The target was an HMG box domain-containing protein from Scleractinia: MVSPQKPPNGWTAFLNENLKERVQNNQIPGRTERITFLKSIQNMAEEWRQLSVHEKRDYKQKAIELHLKRKQERHQIREETKENRRREQLREKAYESLAIMRN

The starting design was a 77-residue minibinder: MDDDDDDDDDDRLAMQFNRLASMILRPAESNPAAEPFLERLYDHFVKSVENDDDPERMLRAIRRLVREVLRVLRRSR

Modelled complex:
């Protein structure tokens, strides 16, 4: 079952992979660092155009894997949220039972 | 459209990121009114990378931000 969202894209996987190093090196960026960052995006677009068909297909496969990883992570977060709500509801029931017994 | 459109779509999106970056970069180098949008764009990228966000979600957020920038800057011309 495929989501109706946009399909995975090799270019965005390439972009994300190359941006992690650049972002981690700048803790408190100024104006110049932000401009340099945007220029690096333009350079990466040119590098993408120069990749071989094989290299672009590899990035597309990485994008598919990342998409599936994110689906699993969202599902896991939803299951944790449901479990936390169930624990909260059980705590509230226990407090109600204790209050009744004291009265 | 043909099956080859998948490869063309990747190249087209790369050019779209390049164009979107230029649309903010160009006014940001010369117009102080663009400074808050430059900061917001950078913050979206940083947050997305730190959280390993979906690259497609990042692109949508950038497109919305660029549309706001262009609206504001075109009215100020």
């Amino acid at each position: 079952m495929v989501s109706p969202q946009k399909p995975p894209n090799g270019w965005t996987a390439f972009l994300n992979e190359n941006l992690k190093e650049r972002v981690q090196n700048n803790q408190i960026p100024g104006r110049t660092e932000r401009i340099t960052f945007l220029k690096s995006i333009q350079n990466m677009a040119e590098e993408w155009r120069q990749l071989s068909v094989h290299e672009k297909r590899d990035y597309k496969q990485k994008a598919i894997e990342l998409h599936l990883k994110r689906k699993q992570e969202r599902h896991q977060i939803r299951e944790e949220t449901k479990e936390n709500r169930r624990r909260e509801q059980l705590r509230e029931k226990a407090y109600e039972s204790l209050a009744i017994m004291r009265n | 459209m043909d099956d080859d459109d998948d490869d063309d779509d990747d190249d087209r999106l790369a050019m779209q990121f390049n164009r979107l970056a230029s649309m903010i970069l160009r006014p940001a180098e010369s117009n102080p009114a663009a400074e808050p949008f430059l900061e917001r764009l950078y913050d979206h990228f940083v947050k997305s990378v730190e959280n390993d966000d979906d690259p497609e979600r990042m692109l949508r957020a950038i497109r919305r931000l660029v549309r706001e920038v262009l609206r504001v800057l075109r009215r100020s011309r």

The site was largely helical. The binder's first helix lay against target Trp11, Trp48 and Leu38, and its second against Leu19, Phe37 and Arg34, with salt bridges around the edges. All structures and outcomes described here are a structural model's predictions, plausible but unverified by experiment.

Each round altered the best design so far, called the template. Substituted residues are always the binder's, and the partners they touch are the target's.

Round 1 combined Asp10 to Gln, Glu56 to Lys and Arg57 to Lys. Asp10 had touched Asn9, Trp48 and Lys60, Glu56 had touched Lys6, and Arg57 had no steady partner. Predicted binding was essentially unchanged, and the template stayed. Gln10 gave up the Lys60 salt bridge but hydrogen-bonded to the Gly10 backbone, perhaps an even trade.

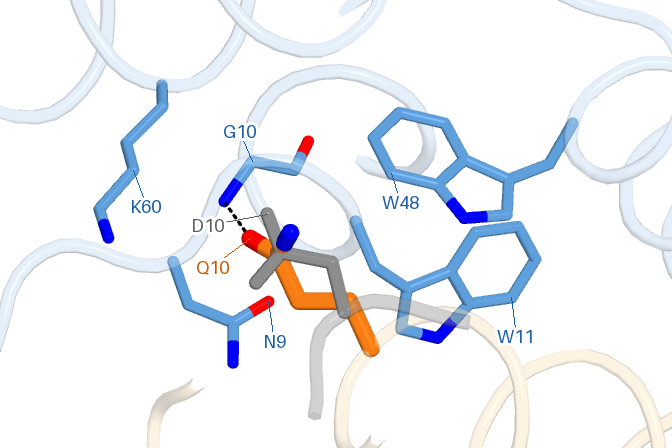
Asp10 to Gln near target Asn9, Gly10, Trp48 and Lys60, with the old side chain gray, the new one orange and the target blue. Only one of the repeated predictions is pictured each time, with dashes for its possible hydrogen bonds; a bond that most other predictions lack is treated as absent in the text.

Round 2 tried Ala14 to Phe, Asn18 to Lys and Val49 to Lys. Ala14 had rested on Trp11 and Trp48, Asn18 on Gln42 and Ala45, and Val49 on Leu19, Lys20 and Val23. The set was predicted to be strongly deleterious. No reliable placement emerged, possibly because Phe crowded the tryptophans.

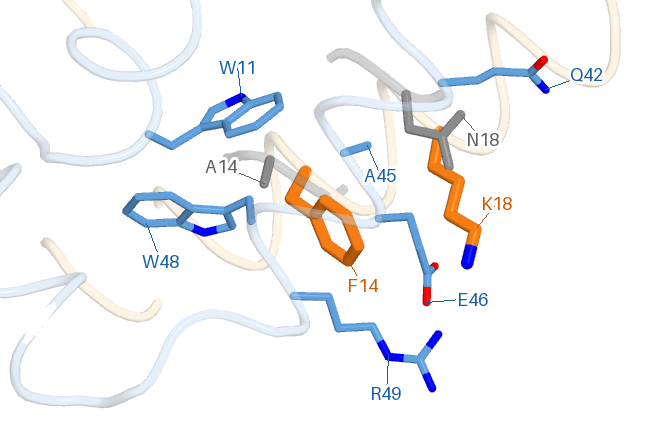
Ala14 to Phe and Asn18 to Lys near target Trp11, Gln42 and Trp48.

Round 3 changed Asn18 to Arg, Val49 to Ile and Tyr42 to Glu; the tyrosine had packed against Pro29, Arg34 and Phe37. The modelled interaction got stronger, making this the template. Arg18 paired with Glu46 and Glu42 with Arg34, while Ile49 lay against Leu15 and Asn16. The new salt bridges may have outweighed nearby like charges, target Arg49 and Glu33.

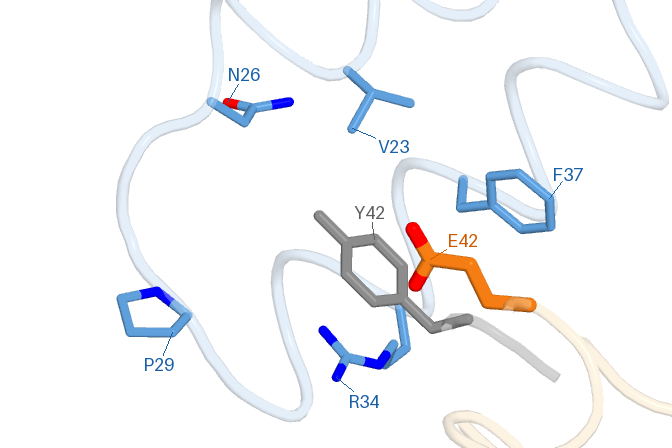
Tyr42 to Glu near target Pro29, Arg34 and Phe37.

Round 4 altered the first helix with Met15 to Gly, Arg18 to Asn, Ser22 to Tyr and Ile24 to His. The old residues had contacted Arg49, Glu46, Gln42 and Leu38, respectively. This was expected to be a much weaker binder. Its position was uncertain, but removing the Arg18 charge or putting flexible glycine in a helix could have contributed.

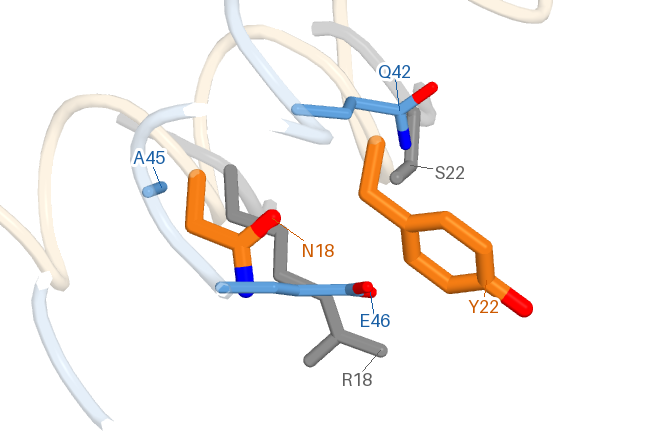
Arg18 to Asn and Ser22 to Tyr near target Gln42, Ala45 and Glu46.

Round 5 brought Met15 to Arg, Ser48 to Gly and Asn51 to Gly. Met15 had leaned on Arg49, Ser48 had no steady partner, and Asn51 had grazed Arg70. The combination was predicted to be neutral and was not kept. Arg15 lost its contact, suggesting that it had contributed little.

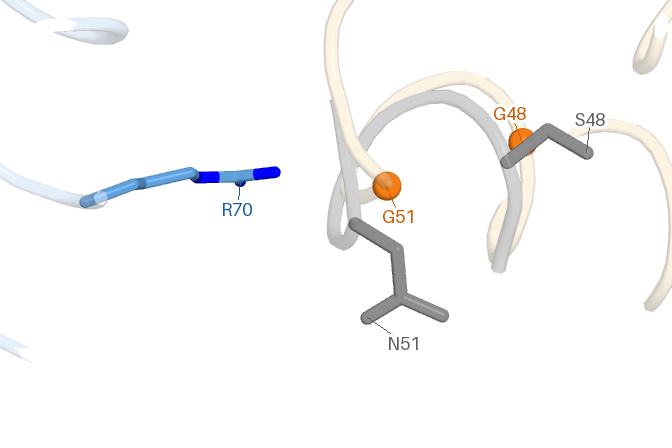
Asn51 to Gly and Ser48 to Gly, with target Arg70.

Round 6 tested Val46 to Arg alone, at a second-helix position that no longer touched the target steadily. Predicted binding was about the same, so valine remained. The arginine found no partner either.

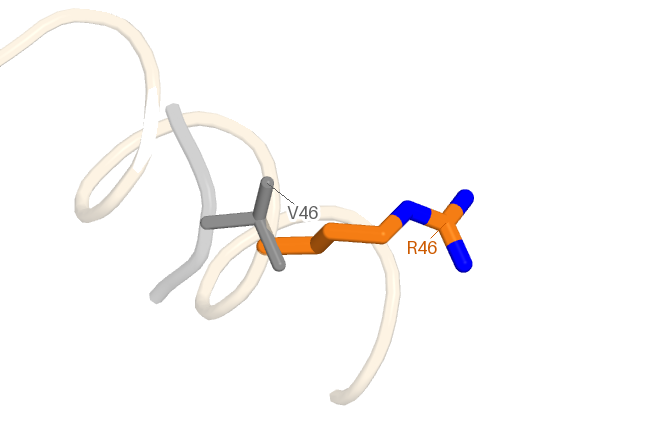
Val46 to Arg, with no target residue close enough to draw.

Round 7 made one loop substitution, Asp52 to Gly. The aspartate had packed on Pro8 and Arg70 and hydrogen-bonded to His67. The change was predicted to be beneficial and entered the template. Gly52 only brushed Arg70, so contacts did not explain the gain; glycine may have eased the turn between helices.

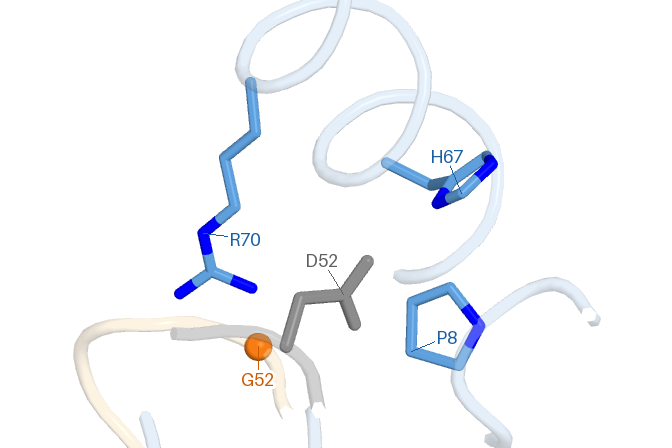
Asp52 to Gly near target Pro8, His67 and Arg70.

Round 8 lengthened three side chains: Asp10 to Glu, Ala14 to Leu and Ser22 to His. Asp10 had contacted Asn9, Gly10 and Trp48, Ala14 both tryptophans, and Ser22 Gln42. Predicted binding was sharply reduced. The model could not place the binder with confidence, and crowding at position 14 was again a possibility.

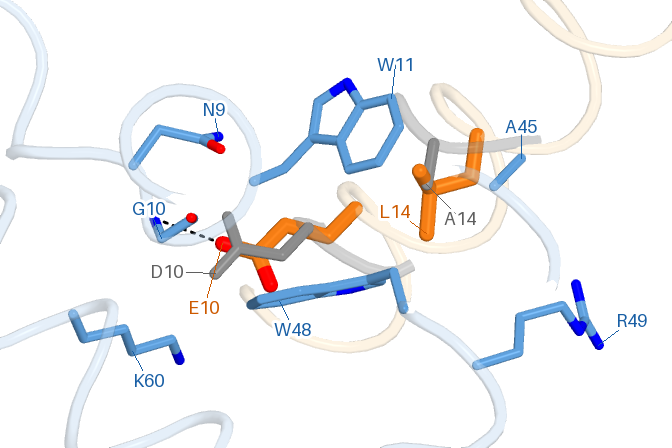
Asp10 to Glu and Ala14 to Leu near target Asn9, Trp11 and Trp48.

Round 9 introduced Ala14 to Asp beside the tryptophans, Asn31 to Tyr in a loop skimming Arg31, and Glu39 to Trp in place of a salt bridge with Arg34. The modelled interaction got far weaker. No dependable complex formed, perhaps because one charge was put against aromatic rings while another lost its pairing.

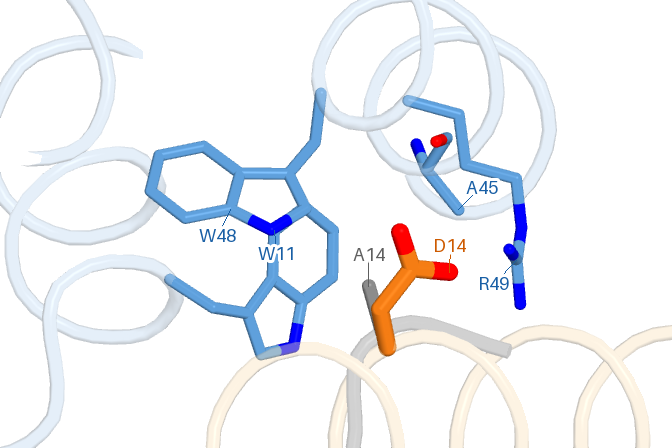
Ala14 to Asp near target Trp11 and Trp48.

Round 10 applied Glu35 to Lys, Glu39 to Arg and Ile49 to Tyr. The glutamates had engaged Arg31 and Arg34, and Ile49 had touched Leu15, Asn16 and Arg70. The result was expected to be a weaker binder. Tyr49 lay on Asn16 and Lys20, while both new positive charges sat near Arg34, making repulsion a likely factor.

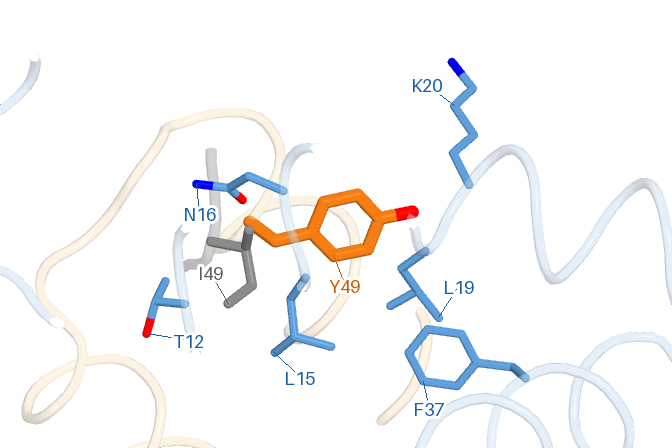
Ile49 to Tyr near target Leu15, Asn16 and Lys20.

Round 11 grouped Ala14 to Leu, Glu35 to Lys, Glu39 to Met and Phe45 to Ile. Besides the tryptophan and arginine contacts, this involved the packing of Phe45 on Leu15, Leu19, Phe37 and Ile41. The predicted effect was severely deleterious. With no trustworthy structure, the cause could not be assigned.

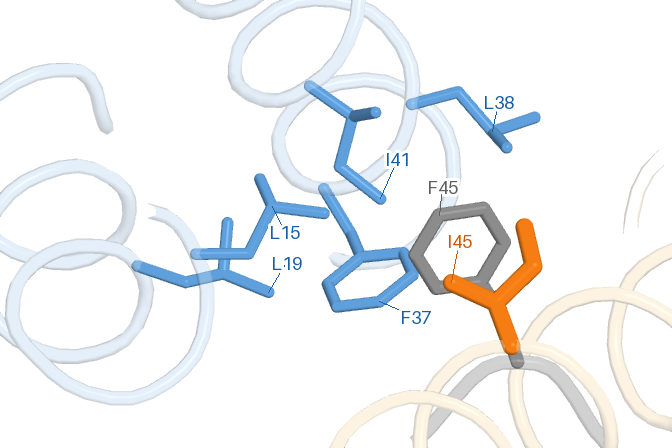
Phe45 to Ile near target Leu15, Leu19, Phe37 and Ile41.

Round 12 joined Asp2 to Ala, Phe45 to Leu and Val46 to Arg. Asp2 had no steady partner, Phe45 had its hydrophobic patch, and Val46 had just reached Phe37. Predicted binding improved, and all three were carried forward. Leu45 kept only Phe37, while Arg46 packed on that ring and paired with Glu33. Binder Glu35 also switched from Arg31 to Arg34. Since Arg46 had been neutral earlier, the smaller neighbor may have helped it reach the target.

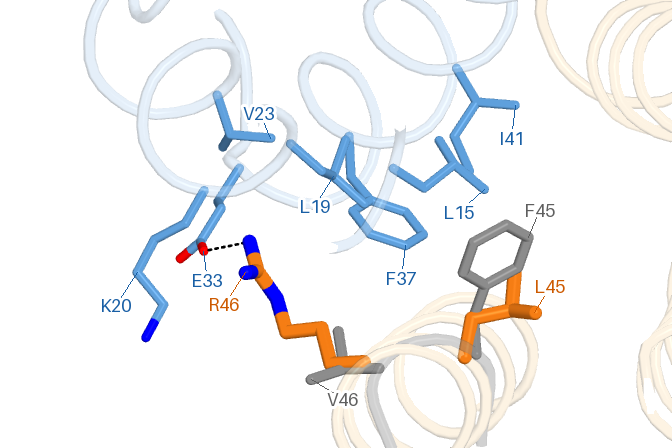
Phe45 to Leu and Val46 to Arg near target Glu33 and Phe37.

Round 13 comprised Met1 to Gly, Asp9 to Ala, Ser30 to Glu and Asp54 to Ser. Only Asp54 had touched the target, glancing off Lys6. The design was expected to be a stronger binder and became the template. The new residues made almost no contact, but binder Leu13 gained Asn9 and Trp11, and Arg18 regained Glu46, suggesting an indirect effect.

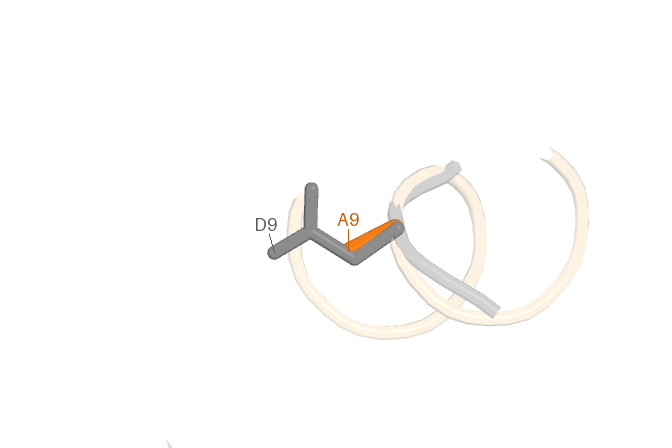
Asp9 to Ala, with no target residue near enough to show.

Round 14 tried Ala14 to Ser, Met15 to Ile and Glu42 to Ser. Ala14 had touched the tryptophans, Met15 Ala45 and Arg49, and Glu42 Phe37, near Glu33. The modelled interaction weakened greatly. Ser14 still met both tryptophans, though its hydroxyl may have suited them poorly. Ile15 lost contact, and binder Arg46 parted from Glu33.

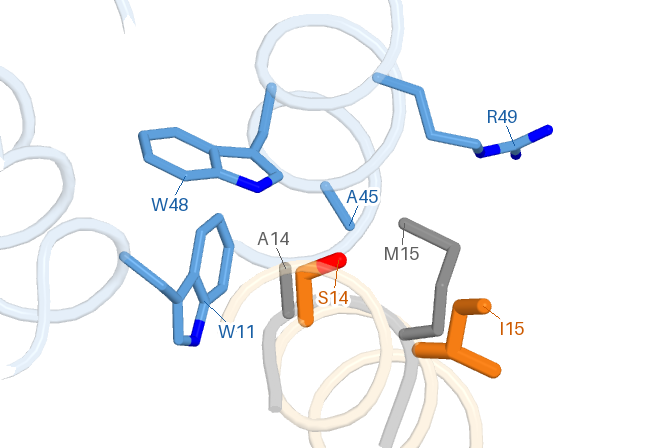
Ala14 to Ser and Met15 to Ile near target Trp11, Ala45, Trp48 and Arg49.

Round 15 isolated Glu35 to Asp. The glutamate had hydrogen-bonded to Thr32 and formed a salt bridge with Arg34. Predicted binding fell steeply. Asp35 paired with Arg31 instead, and the bridge from binder Arg46 to Glu33 disappeared. Charge alone was evidently insufficient; the extra methylene probably supplied the necessary reach.

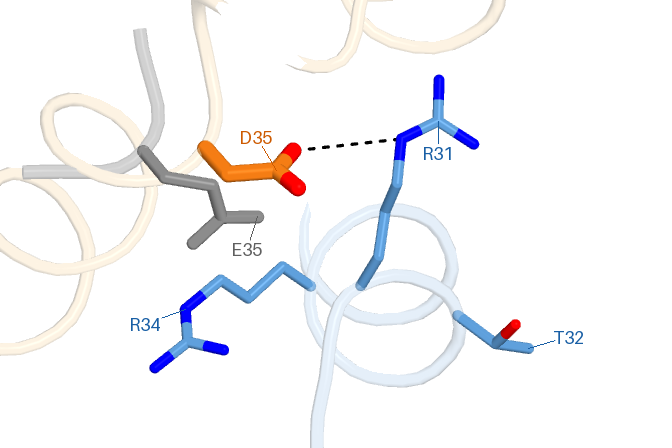
Glu35 to Asp near target Arg31, Thr32 and Arg34.

Round 16 combined Leu13 to Phe, Glu35 to Gln and Asn51 to Tyr. Leu13 had packed on Asn9 and Trp11, Glu35 had held Thr32 and Arg34, and Asn51 had grazed Arg70 and Arg74. These substitutions were predicted to be deleterious. All three new residues made only faint contact. Gln had the length of Glu but no salt bridge, suggesting that charge mattered too.

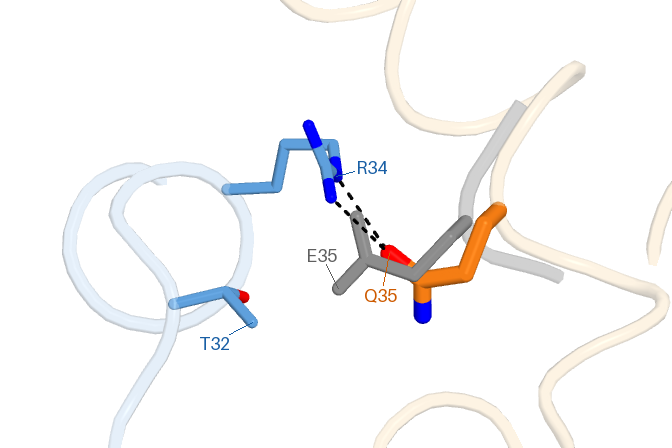
Glu35 to Gln near target Thr32 and Arg34.

Round 17 made Leu13 to Ala, Glu39 to Arg and Glu42 to Tyr, replacing residues that had touched Trp11, Arg34 and Phe37, respectively. A far weaker binder was expected. Tyr42 recovered its original packing, but Ala13 scarcely reached the target, and both Glu39's salt bridge and that of binder Arg46 were gone. Those losses probably outweighed the added ring.

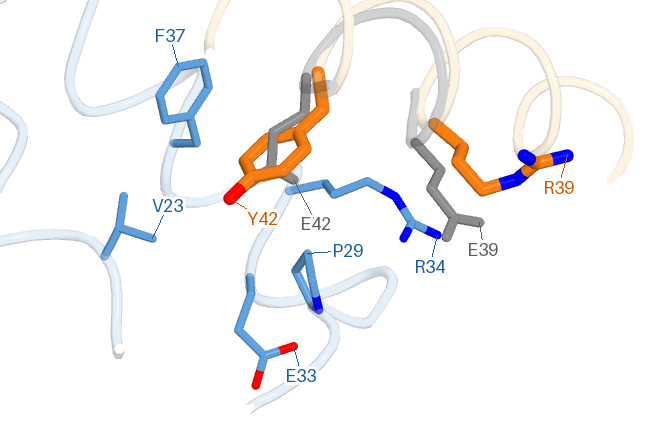
Glu42 to Tyr and Glu39 to Arg near target Pro29, Arg34 and Phe37.

Round 18 introduced Asp5 to Ala, Met15 to Ala and Phe17 to Leu. Asp5 had no steady partner, Met15 had lain on Ala45 and Arg49, and Phe17 on Trp11, Leu15 and Ile41. Predicted binding was greatly reduced. Leu17 no longer reached Leu15, Ala15 lost contact, and binder Asp10 let go of Asn9 and Lys60. Thinner packing may have loosened the first helix.

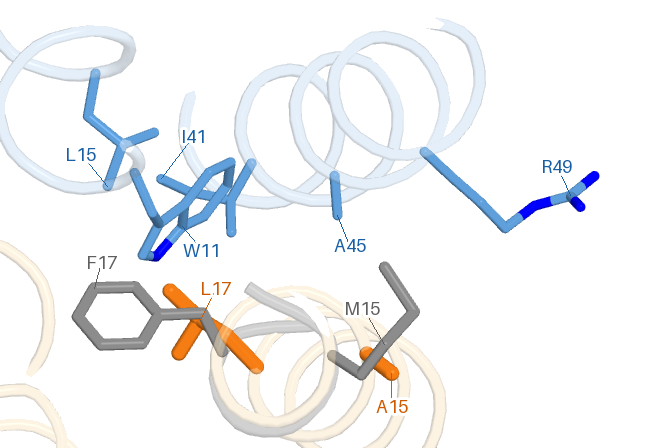
Phe17 to Leu and Met15 to Ala near target Trp11, Leu15 and Arg49.

Round 19 changed Asp10 to Asn, Ala21 to Ile, Leu45 to Tyr and Gly52 to Glu. Asp10 had bonded to Asn9, Gly10 and Lys60, Ala21 had brushed Leu38 and Ile41, Leu45 had touched Phe37, and Gly52 had skimmed Arg70 and Arg74. The modelled interaction became much weaker. Ile21 and Tyr45 added packing and Glu52 paired with Arg70, but the binder shifted and Asn10 lacked the Lys60 bridge. The added bulk may have displaced it.

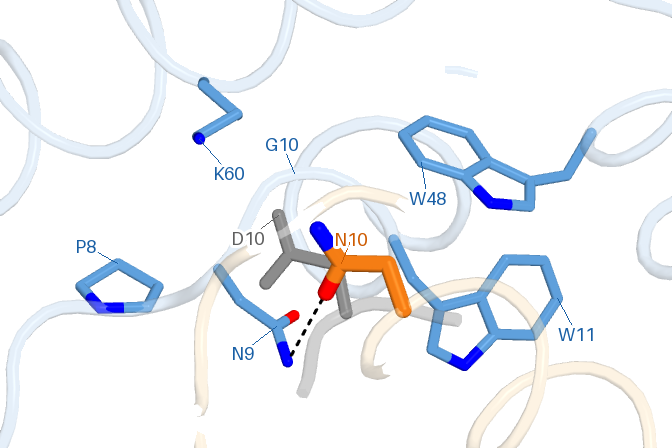
Asp10 to Asn near target Asn9, Trp11, Trp48 and Lys60.

The best design came from round 13 and carried the substitutions of rounds 3, 7, 12 and 13. It had a confidently modelled interface and was expected to be a much stronger binder than the start.

Its sequence was: GADDDDDDADDRLAMQFRRLASMILRPAEENPAAEPFLERLEDHLRKSIENGDSPERMLRAIRRLVREVLRVLRRSR

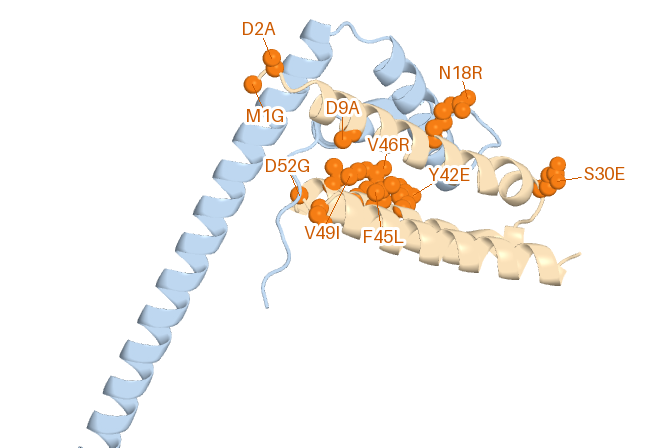
The final complex, with the target pale blue, the binder pale orange and side chains that differ from the start as orange spheres.

On the binder's first helix, the predictions favored small, nonpolar Ala14 against target Trp11 and Trp48, flanked by hydrophobic Leu13 and aromatic Phe17, with Leu25 on target Ile35 and Leu38. Binder Asp10 and Asp11 met target Lys60 and Lys56, and binder Arg18 met target Glu46. On the second helix, they favored the length and charge of Glu35 and Glu39 facing target Arg34, Leu45 and Arg46 at target Phe37 and Glu33, and aliphatic Ile49 against target Leu15, followed by glycine at loop position 52.

They disfavored bulk or polarity at binder position 14, positive charge facing target Arg34, a shorter acid at 35 and smaller residues at 13 and 17. Only the preferences for Glu over Asp at 35 and Gly over Asp at 52 were isolated by single substitutions; the rest were inferred from combined changes and modelled contacts.